# Designing an antibody against an Mtc1 family protein

A glutamate projects from a helix of the target, an Mtc1 family protein, into a cluster of aromatic and hydroxyl side chains on the starting antibody Fv. Beside it lie a hydrophobic patch and further acidic residues.

Target: MSEQWTWTFEDASGAPVTGEPTTTTSFPTQSDAESWFGEVWRELGDAGVAGVTLYRDGVVVYGPMSLEAAP

Starting binder: VH: QVQLVQSGAEVKKPGSSVKVSCKASGYTFDIAIVSWVRQAPGQGLEYLGYIFEFLGSTNYNDKFKGRVTITADKSTSTAYMELSSLRSEDTAVYYCARRDVDENGRPSEVWGQGTMVTVSS VL: DVVMTQSPLSLPVTLGQPASISCRSSQSLVNEYSYSSLYWFQQRPGQSPRRLIYKVSNRDSGVPDRFSGSGSGTDFTLKISRVEAEDVGVYYCMQSLEFPRTFGQGTKLEIK

Computed backbone of the complex, before any changes:
Amino acid sequence: MSEQWTWTFEDASGAPVTGEPTTTTSFPTQSDAESWFGEVWRELGDAGVAGVTLYRDGVVVYGPMSLEAAP
Amino acid sequence: QVQLVQSGAEVKKPGSSVKVSCKASGYTFDIAIVSWVRQAPGQGLEYLGYIFEFLGSTNYNDKFKGRVTITADKSTSTAYMELSSLRSEDTAVYYCARRDVDENGRPSEVWGQGTMVTVSS
Amino acid sequence: DVVMTQSPLSLPVTLGQPASISCRSSQSLVNEYSYSSLYWFQQRPGQSPRRLIYKVSNRDSGVPDRFSGSGSGTDFTLKISRVEAEDVGVYYCMQSLEFPRTFGQGTKLEIK
Repeated sequence: MSEQWTWTFEDASGAPVTGEPTTTTSFPTQSDAESWFGEVWRELGDAGVAGVTLYRDGVVVYGPMSLEAAP
Repeated sequence: QVQLVQSGAEVKKPGSSVKVSCKASGYTFDIAIVSWVRQAPGQGLEYLGYIFEFLGSTNYNDKFKGRVTITADKSTSTAYMELSSLRSEDTAVYYCARRDVDENGRPSEVWGQGTMVTVSS
Repeated sequence: DVVMTQSPLSLPVTLGQPASISCRSSQSLVNEYSYSSLYWFQQRPGQSPRRLIYKVSNRDSGVPDRFSGSGSGTDFTLKISRVEAEDVGVYYCMQSLEFPRTFGQGTKLEIK
């Protein structure tokens, strides 16, 4: 079975953020998940995302990490 | 715009190590993925690995069997690739590349100028 | 590792004519979770590689619209609608679905 890599997104208050671009959240590999994030992180911030967490098969791998630390 | 400037060319003996630097200048964000790719003379591109600075995540091509190490220094916006136990077949131009977005949020990718590493006895 | 196979390896083209480069992966780049993770790069003589296309068909910033990508599954194509002198170089496809990311062997485009 292939692994499932998933991002979750929260606003500054810790509430989940939904809608574009957060609708694409699952990936077959860590490489693909991280590549996607590197391409869209600014869009995520513009949509109100302030915190992100990366999971592998439901287990936290990284995060929660703050996007507000980026300029 | 972001620019990537790599350290200068190096001549190394077999069995030694090389550490190539890749400094980001212009506006930069620590959320970038920095990839390392090499190209032997007259050959194609070969992926070494990456570091995702935001997460501290690294991933390496197993072909190199632990000879490659990729690190970053956020305070200087510089990434590093170290290749140990050098062999003549490691002679190549080594590139760093960084994913970015332009001022309109459109995806782009910036490459360093390349660093020639020559391994000869 | 996912093997990426390009054809042709050498592509002489007359200025102003179209060019087409094929790339085939040893496994599907599409799964039940997402999209094809296929990229195209250009390397002009003496220069660093430059990404042209991300995610099969999306042009990178500053890439002319004469470049287009298409394909799915295991078969992908880069097209140049009208070749210009500046297009001389080597073109690589790359997959990023599985690690390590792997490149095709390259296609050298020349003006004949």

All structures and binding outcomes here come from computation, not experiment. Binder residues are marked VH or VL and numbered sequentially along each chain; unmarked residues are the target's. Each mutant is built on the current lead and compared with it.

## CDR-H2 and the surrounding loops

VH L55 rests against target Y62 and M65. Should we expect VH L55→A to leave binding intact, or change it?

Result: Predicted binding changes for the better, and this becomes the current lead. Alanine keeps only the Y62 contact. Neighbouring contacts also disappear, so the gain may reflect relieved crowding.

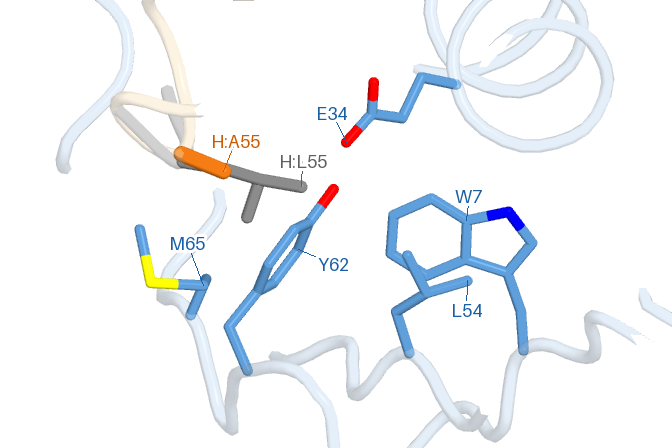
VH L55→A near Y62 and M65, with the old side chain gray, the new one orange and target residues blue. Only one of the repeated predictions is pictured each time, with dashes for its possible hydrogen bonds; only those that persist from model to model count as bonds in the text.

VL Y35 lies against F27. How would you characterise the effect of VL Y35→E?

Result: Predicted binding is essentially unchanged. Glutamate makes no lasting contact, suggesting that this aromatic pairing is dispensable.

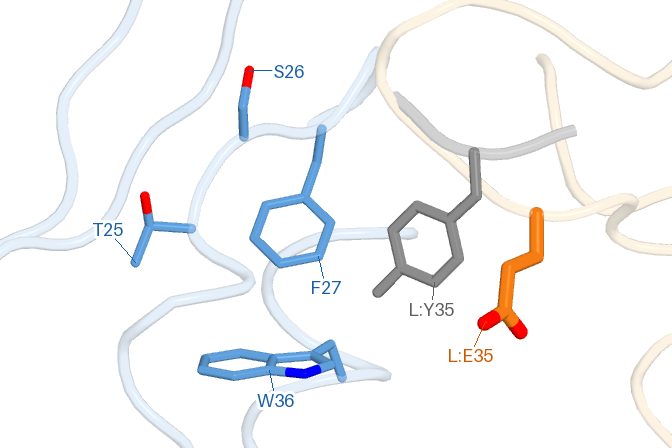
VL Y35→E near S26 and F27.

Could VH P107→L, at a position without stable contact, boost affinity when combined with VL Y35→E, beside F27?

Result: No, computed affinity stays level. Leucine reaches E39, while the F27 contact and that of VL Y33 with S26 vanish.

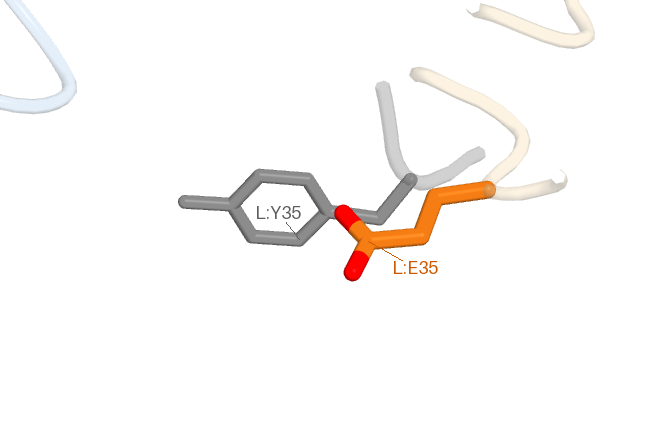
VL Y35→E, with the old binder overlaid on the new pose and no target residue close enough to draw.

VH F54 nestles among F37, V52, M65 and S66; VH D100 and VL S34 lack steady partners. Do VH F54→M, VH D100→G and VL S34→P change binding?

Result: They leave predicted binding intact. Methionine retains F37 and M65, plausibly serving as a hydrophobic substitute. Glycine grazes G38 and E39, and proline brushes T24.

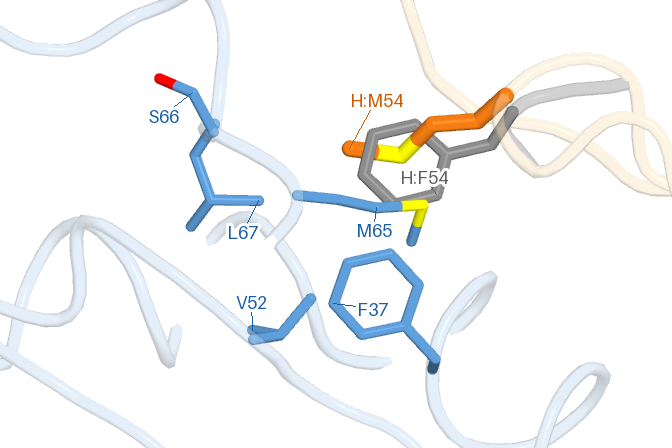
VH F54→M near F37, V52 and M65.

VH A55 touches Y62, while VH N104 makes no lasting contact. What is the outcome of VH A55→L with VH N104→D?

Result: Predicted binding is severely impaired, and the complex cannot be modelled reliably. Restoring leucine undoes the earlier gain, but the starting design docked with it, so the aspartate probably contributes, perhaps through repulsion from this acidic target.

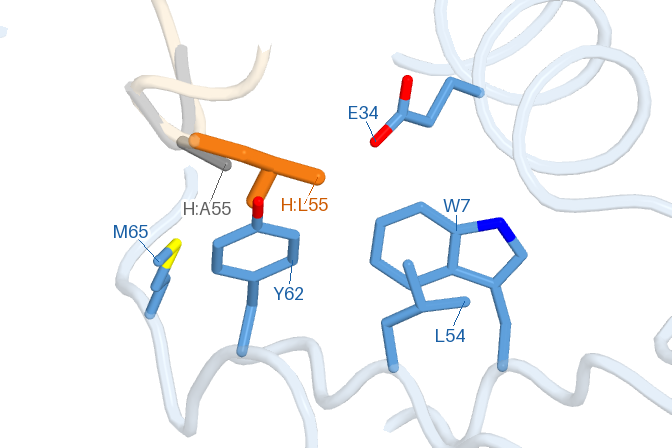
VH A55→L near Y62 and M65.

VH A55 meets Y62, and VL Y33 meets S26. Could VH A55→G with VL Y33→F boost affinity?

Result: No, predicted affinity falls. Phenylalanine spreads over Q4, S26, F27 and P28, but glycine hardly reaches Y62. Alanine may be the best-fitting size, although neither replacement is tested alone.

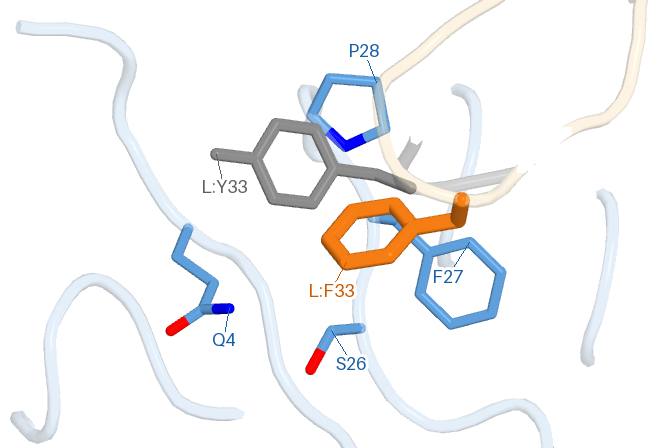
VL Y33→F near Q4, S26, F27 and P28, with the old binder overlaid on the new pose.

VH Y50 and VH S57 hydrogen-bond to E34, the former also touching S31, and VL Y33 contacts S26. Should binding stay intact with VH Y50→R, VH S57→R and VL Y33→H, or change?

Result: It is predicted to change for the worse, with no dependable binding geometry. Arginine complements glutamate in charge, but these long side chains may not fit where hydroxyls did.

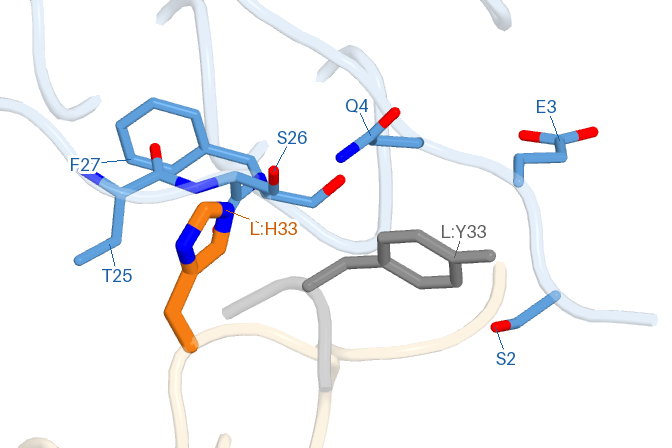
VL Y33→H near Q4, S26 and F27, with the mutant overlaid on the lead's pose.

VH Y50 engages S31 and E34, whereas VL E98 only skims T29. How would you characterise VH Y50→L with VL E98→L?

Result: Modelled binding is greatly impaired, and the binder's placement becomes uncertain. Leucine cannot hydrogen-bond to E34 through its side chain, making the VH replacement the likelier cause.

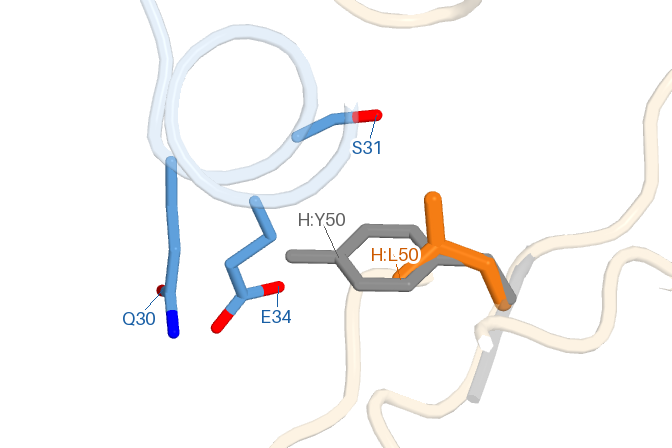
VH Y50→L near Q30, S31 and E34.

## The acidic helix and the hydrophobic patch

VH P107 has no steady partner. Could VH P107→L alone strengthen binding?

Result: No, predicted binding weakens. Leucine contacts E39, and hydrogen bonds form from VH R99 to the G38 backbone and from VL Y33 to Q4. These contacts explain neither the decline nor its absence alongside VL Y35→E.

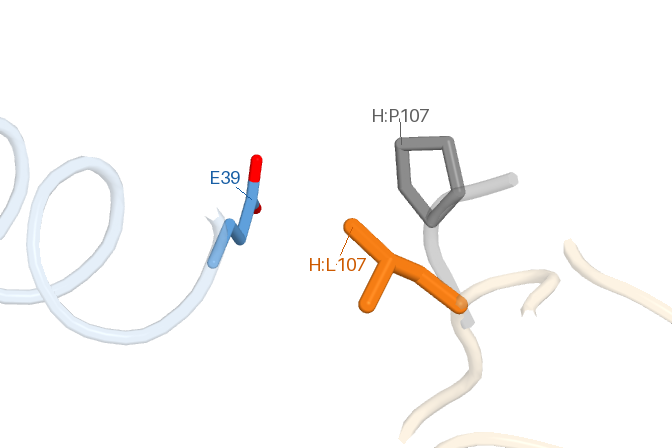
VH P107→L beside E39.

VH F54 sits among F37, V52, M65 and S66, while VL E32 has no stable contact. Does VH F54→K with VL E32→S preserve binding, or change it?

Result: Predicted binding becomes much worse, and no trustworthy complex emerges. Since methionine was tolerated here, the likely problem is burying lysine's charge in a hydrophobic patch.

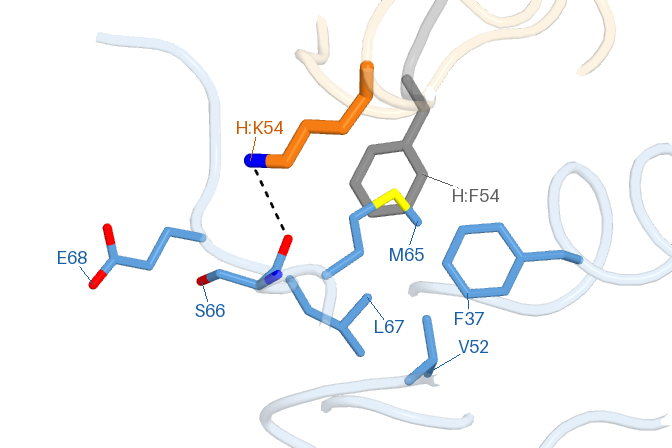
VH F54→K near F37, V52 and M65.

VH I31 touches W41 and A70, and VH R99 just brushes S35 and E39. What is the outcome of VH I31→F with VH R99→E?

Result: Predicted binding is greatly improved, giving a new current lead. Phenylalanine adds F37 to the existing contacts, and glutamate accepts a hydrogen bond from S35. Fuller packing, the new bond or both could be responsible.

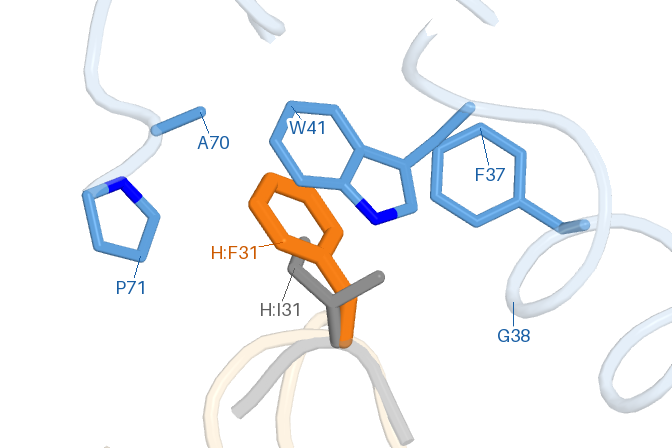
VH I31→F near F37, W41 and A70.

VH E53 lacks a steady partner, and VL R101 now hydrogen-bonds to S35. Could VH E53→L with VL R101→P raise affinity?

Result: No, modelled affinity holds roughly level. Neither new residue engages the target, so the arginine's hydrogen bond appears expendable.

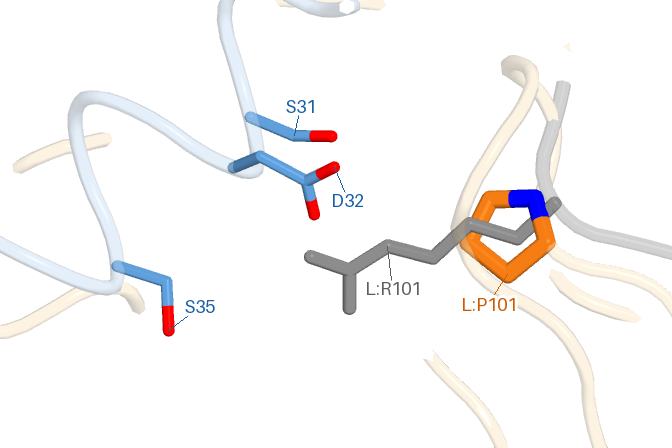
VL R101→P near S31, D32 and S35.

VH F31 contacts F37, W41 and A70; VH E109 and VL L29 make no lasting contact. Should we expect VH F31→M, VH E109→D and VL L29→F to change binding?

Result: Yes, predicted binding improves, and this becomes the current lead. Methionine keeps F37 and W41, and VH T28 gains W41, while some peripheral contacts disappear. The contacts do not reveal which replacement helps.

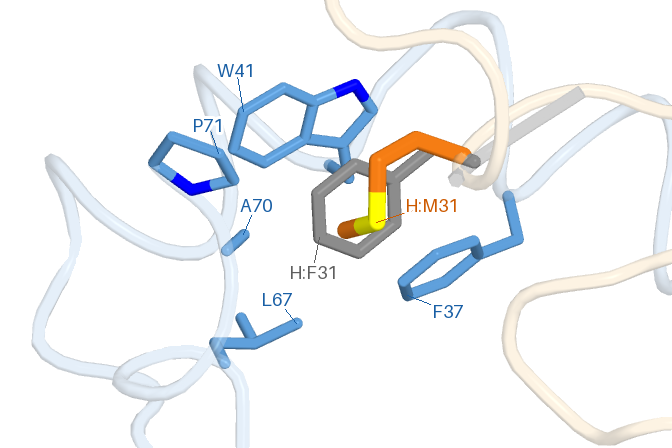
VH F31→M near F37, W41 and A70.

## Around target E34 and D32

VH Y50 hydrogen-bonds to E34 and the S31 backbone, and VH F52 lies against E34, F37 and Y62. How would you characterise VH Y50→R with VH F52→L?

Result: Computed binding is severely impaired. Arginine forms a salt bridge with E34, but leucine misses Y62, the binder shifts, and VH E99 loses its bond to S35. Charge pairing apparently cannot replace the fit of these rings.

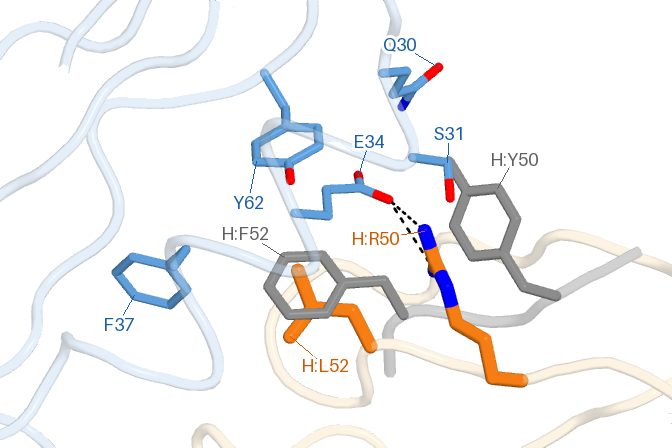
VH Y50→R and VH F52→L near S31, E34, F37 and Y62.

Could VH F52→K alone, replacing the ring against E34, F37 and Y62, boost affinity?

Result: No, predicted affinity drops sharply, leaving no reliable docking arrangement. Despite the nearby acid, this position seems to need a ring's packing more than a positive charge.

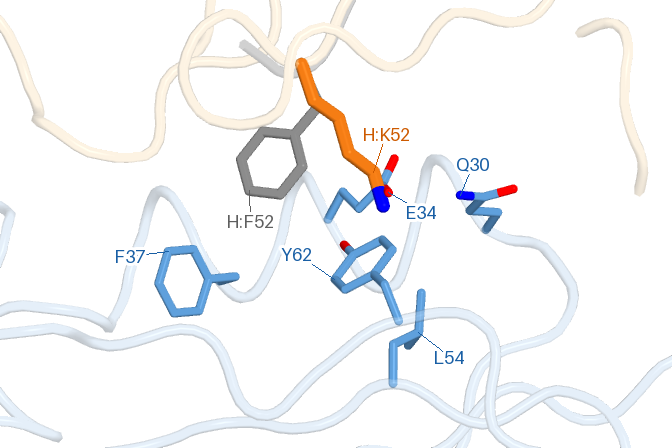
VH F52→K near E34, F37 and Y62, with the mutant overlaid on the lead's pose.

VH F52 has those same partners, VL Y33 now touches P28, and VL S37 hydrogen-bonds to D32. Do VH F52→Y, VL Y33→L and VL S37→Y leave binding intact, or change it?

Result: Predicted binding stays intact. VH Y52 keeps only E34, VL L33 meets S26, and VL Y37 leans on P28 and D32. Retaining a ring may preserve the VH fit, or the VL contacts may compensate.

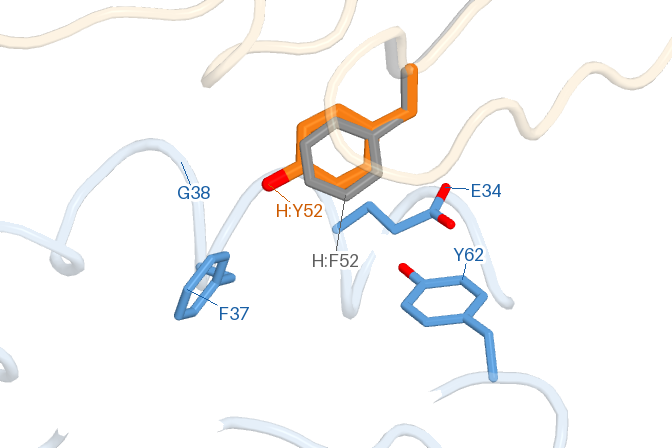
VH F52→Y near E34, F37 and Y62.

VL Y35 rests on F27 and D32, and VL R101 now forms a salt bridge with D32. What is the outcome of VL Y35→K with VL R101→Y?

Result: Predicted binding is greatly impaired. Lysine finds no partner, tyrosine hydrogen-bonds to S31, and VH loses contacts with W41 and S35. Each position tolerated a different replacement earlier, so the cause may be these particular side chains or their joint withdrawal from D32.

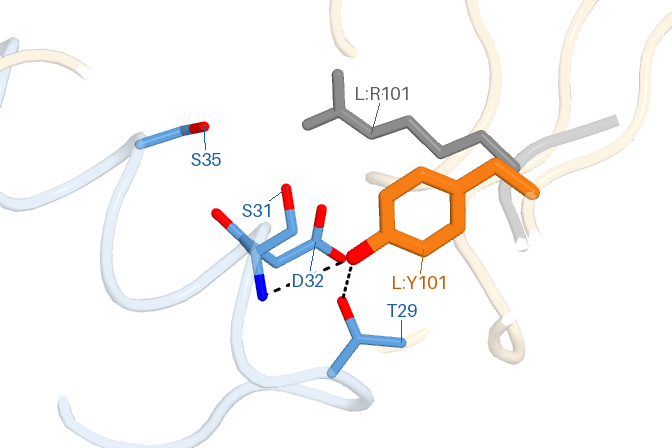
VL R101→Y near S31, D32 and S35.

## The whole interface

The best design carries VH I31→M, VH L55→A, VH R99→E, VH E109→D and VL L29→F, and is predicted to bind far better than the start.

Final binder: VH: QVQLVQSGAEVKKPGSSVKVSCKASGYTFDMAIVSWVRQAPGQGLEYLGYIFEFAGSTNYNDKFKGRVTITADKSTSTAYMELSSLRSEDTAVYYCAREDVDENGRPSDVWGQGTMVTVSS VL: DVVMTQSPLSLPVTLGQPASISCRSSQSFVNEYSYSSLYWFQQRPGQSPRRLIYKVSNRDSGVPDRFSGSGSGTDFTLKISRVEAEDVGVYYCMQSLEFPRTFGQGTKLEIK

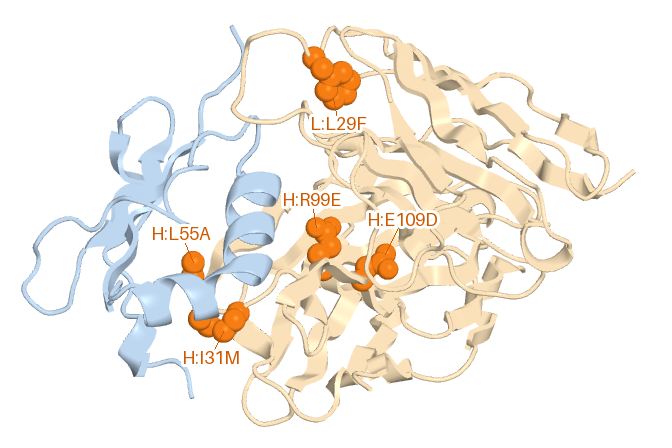
The final complex, with the target pale blue, the binder pale orange and side chains that differ from the start as orange spheres.

The predictions favor an interface built on CDR-H2: tyrosine at VH 50 and serine at VH 57 hydrogen-bonding to E34, an aromatic ring at VH 52, and phenylalanine or methionine at VH 54 against F37 and M65. Beside Y62 they favor alanine at VH 55, the only gain traced to a single replacement.

With less certainty, because the replacements came in groups, they favor methionine or phenylalanine at VH 31 against F37 and W41, and glutamate at VH 99 bonding to S35. The VL loops appear more tolerant, although VL Y35 and VL R101 are best not replaced together.

They disfavor lysine at VH 52 or VH 54 and arginine or leucine at VH 50. Acidic as this target is, close fit and well-placed hydrogen bonds are expected to serve a binder better than added positive charge.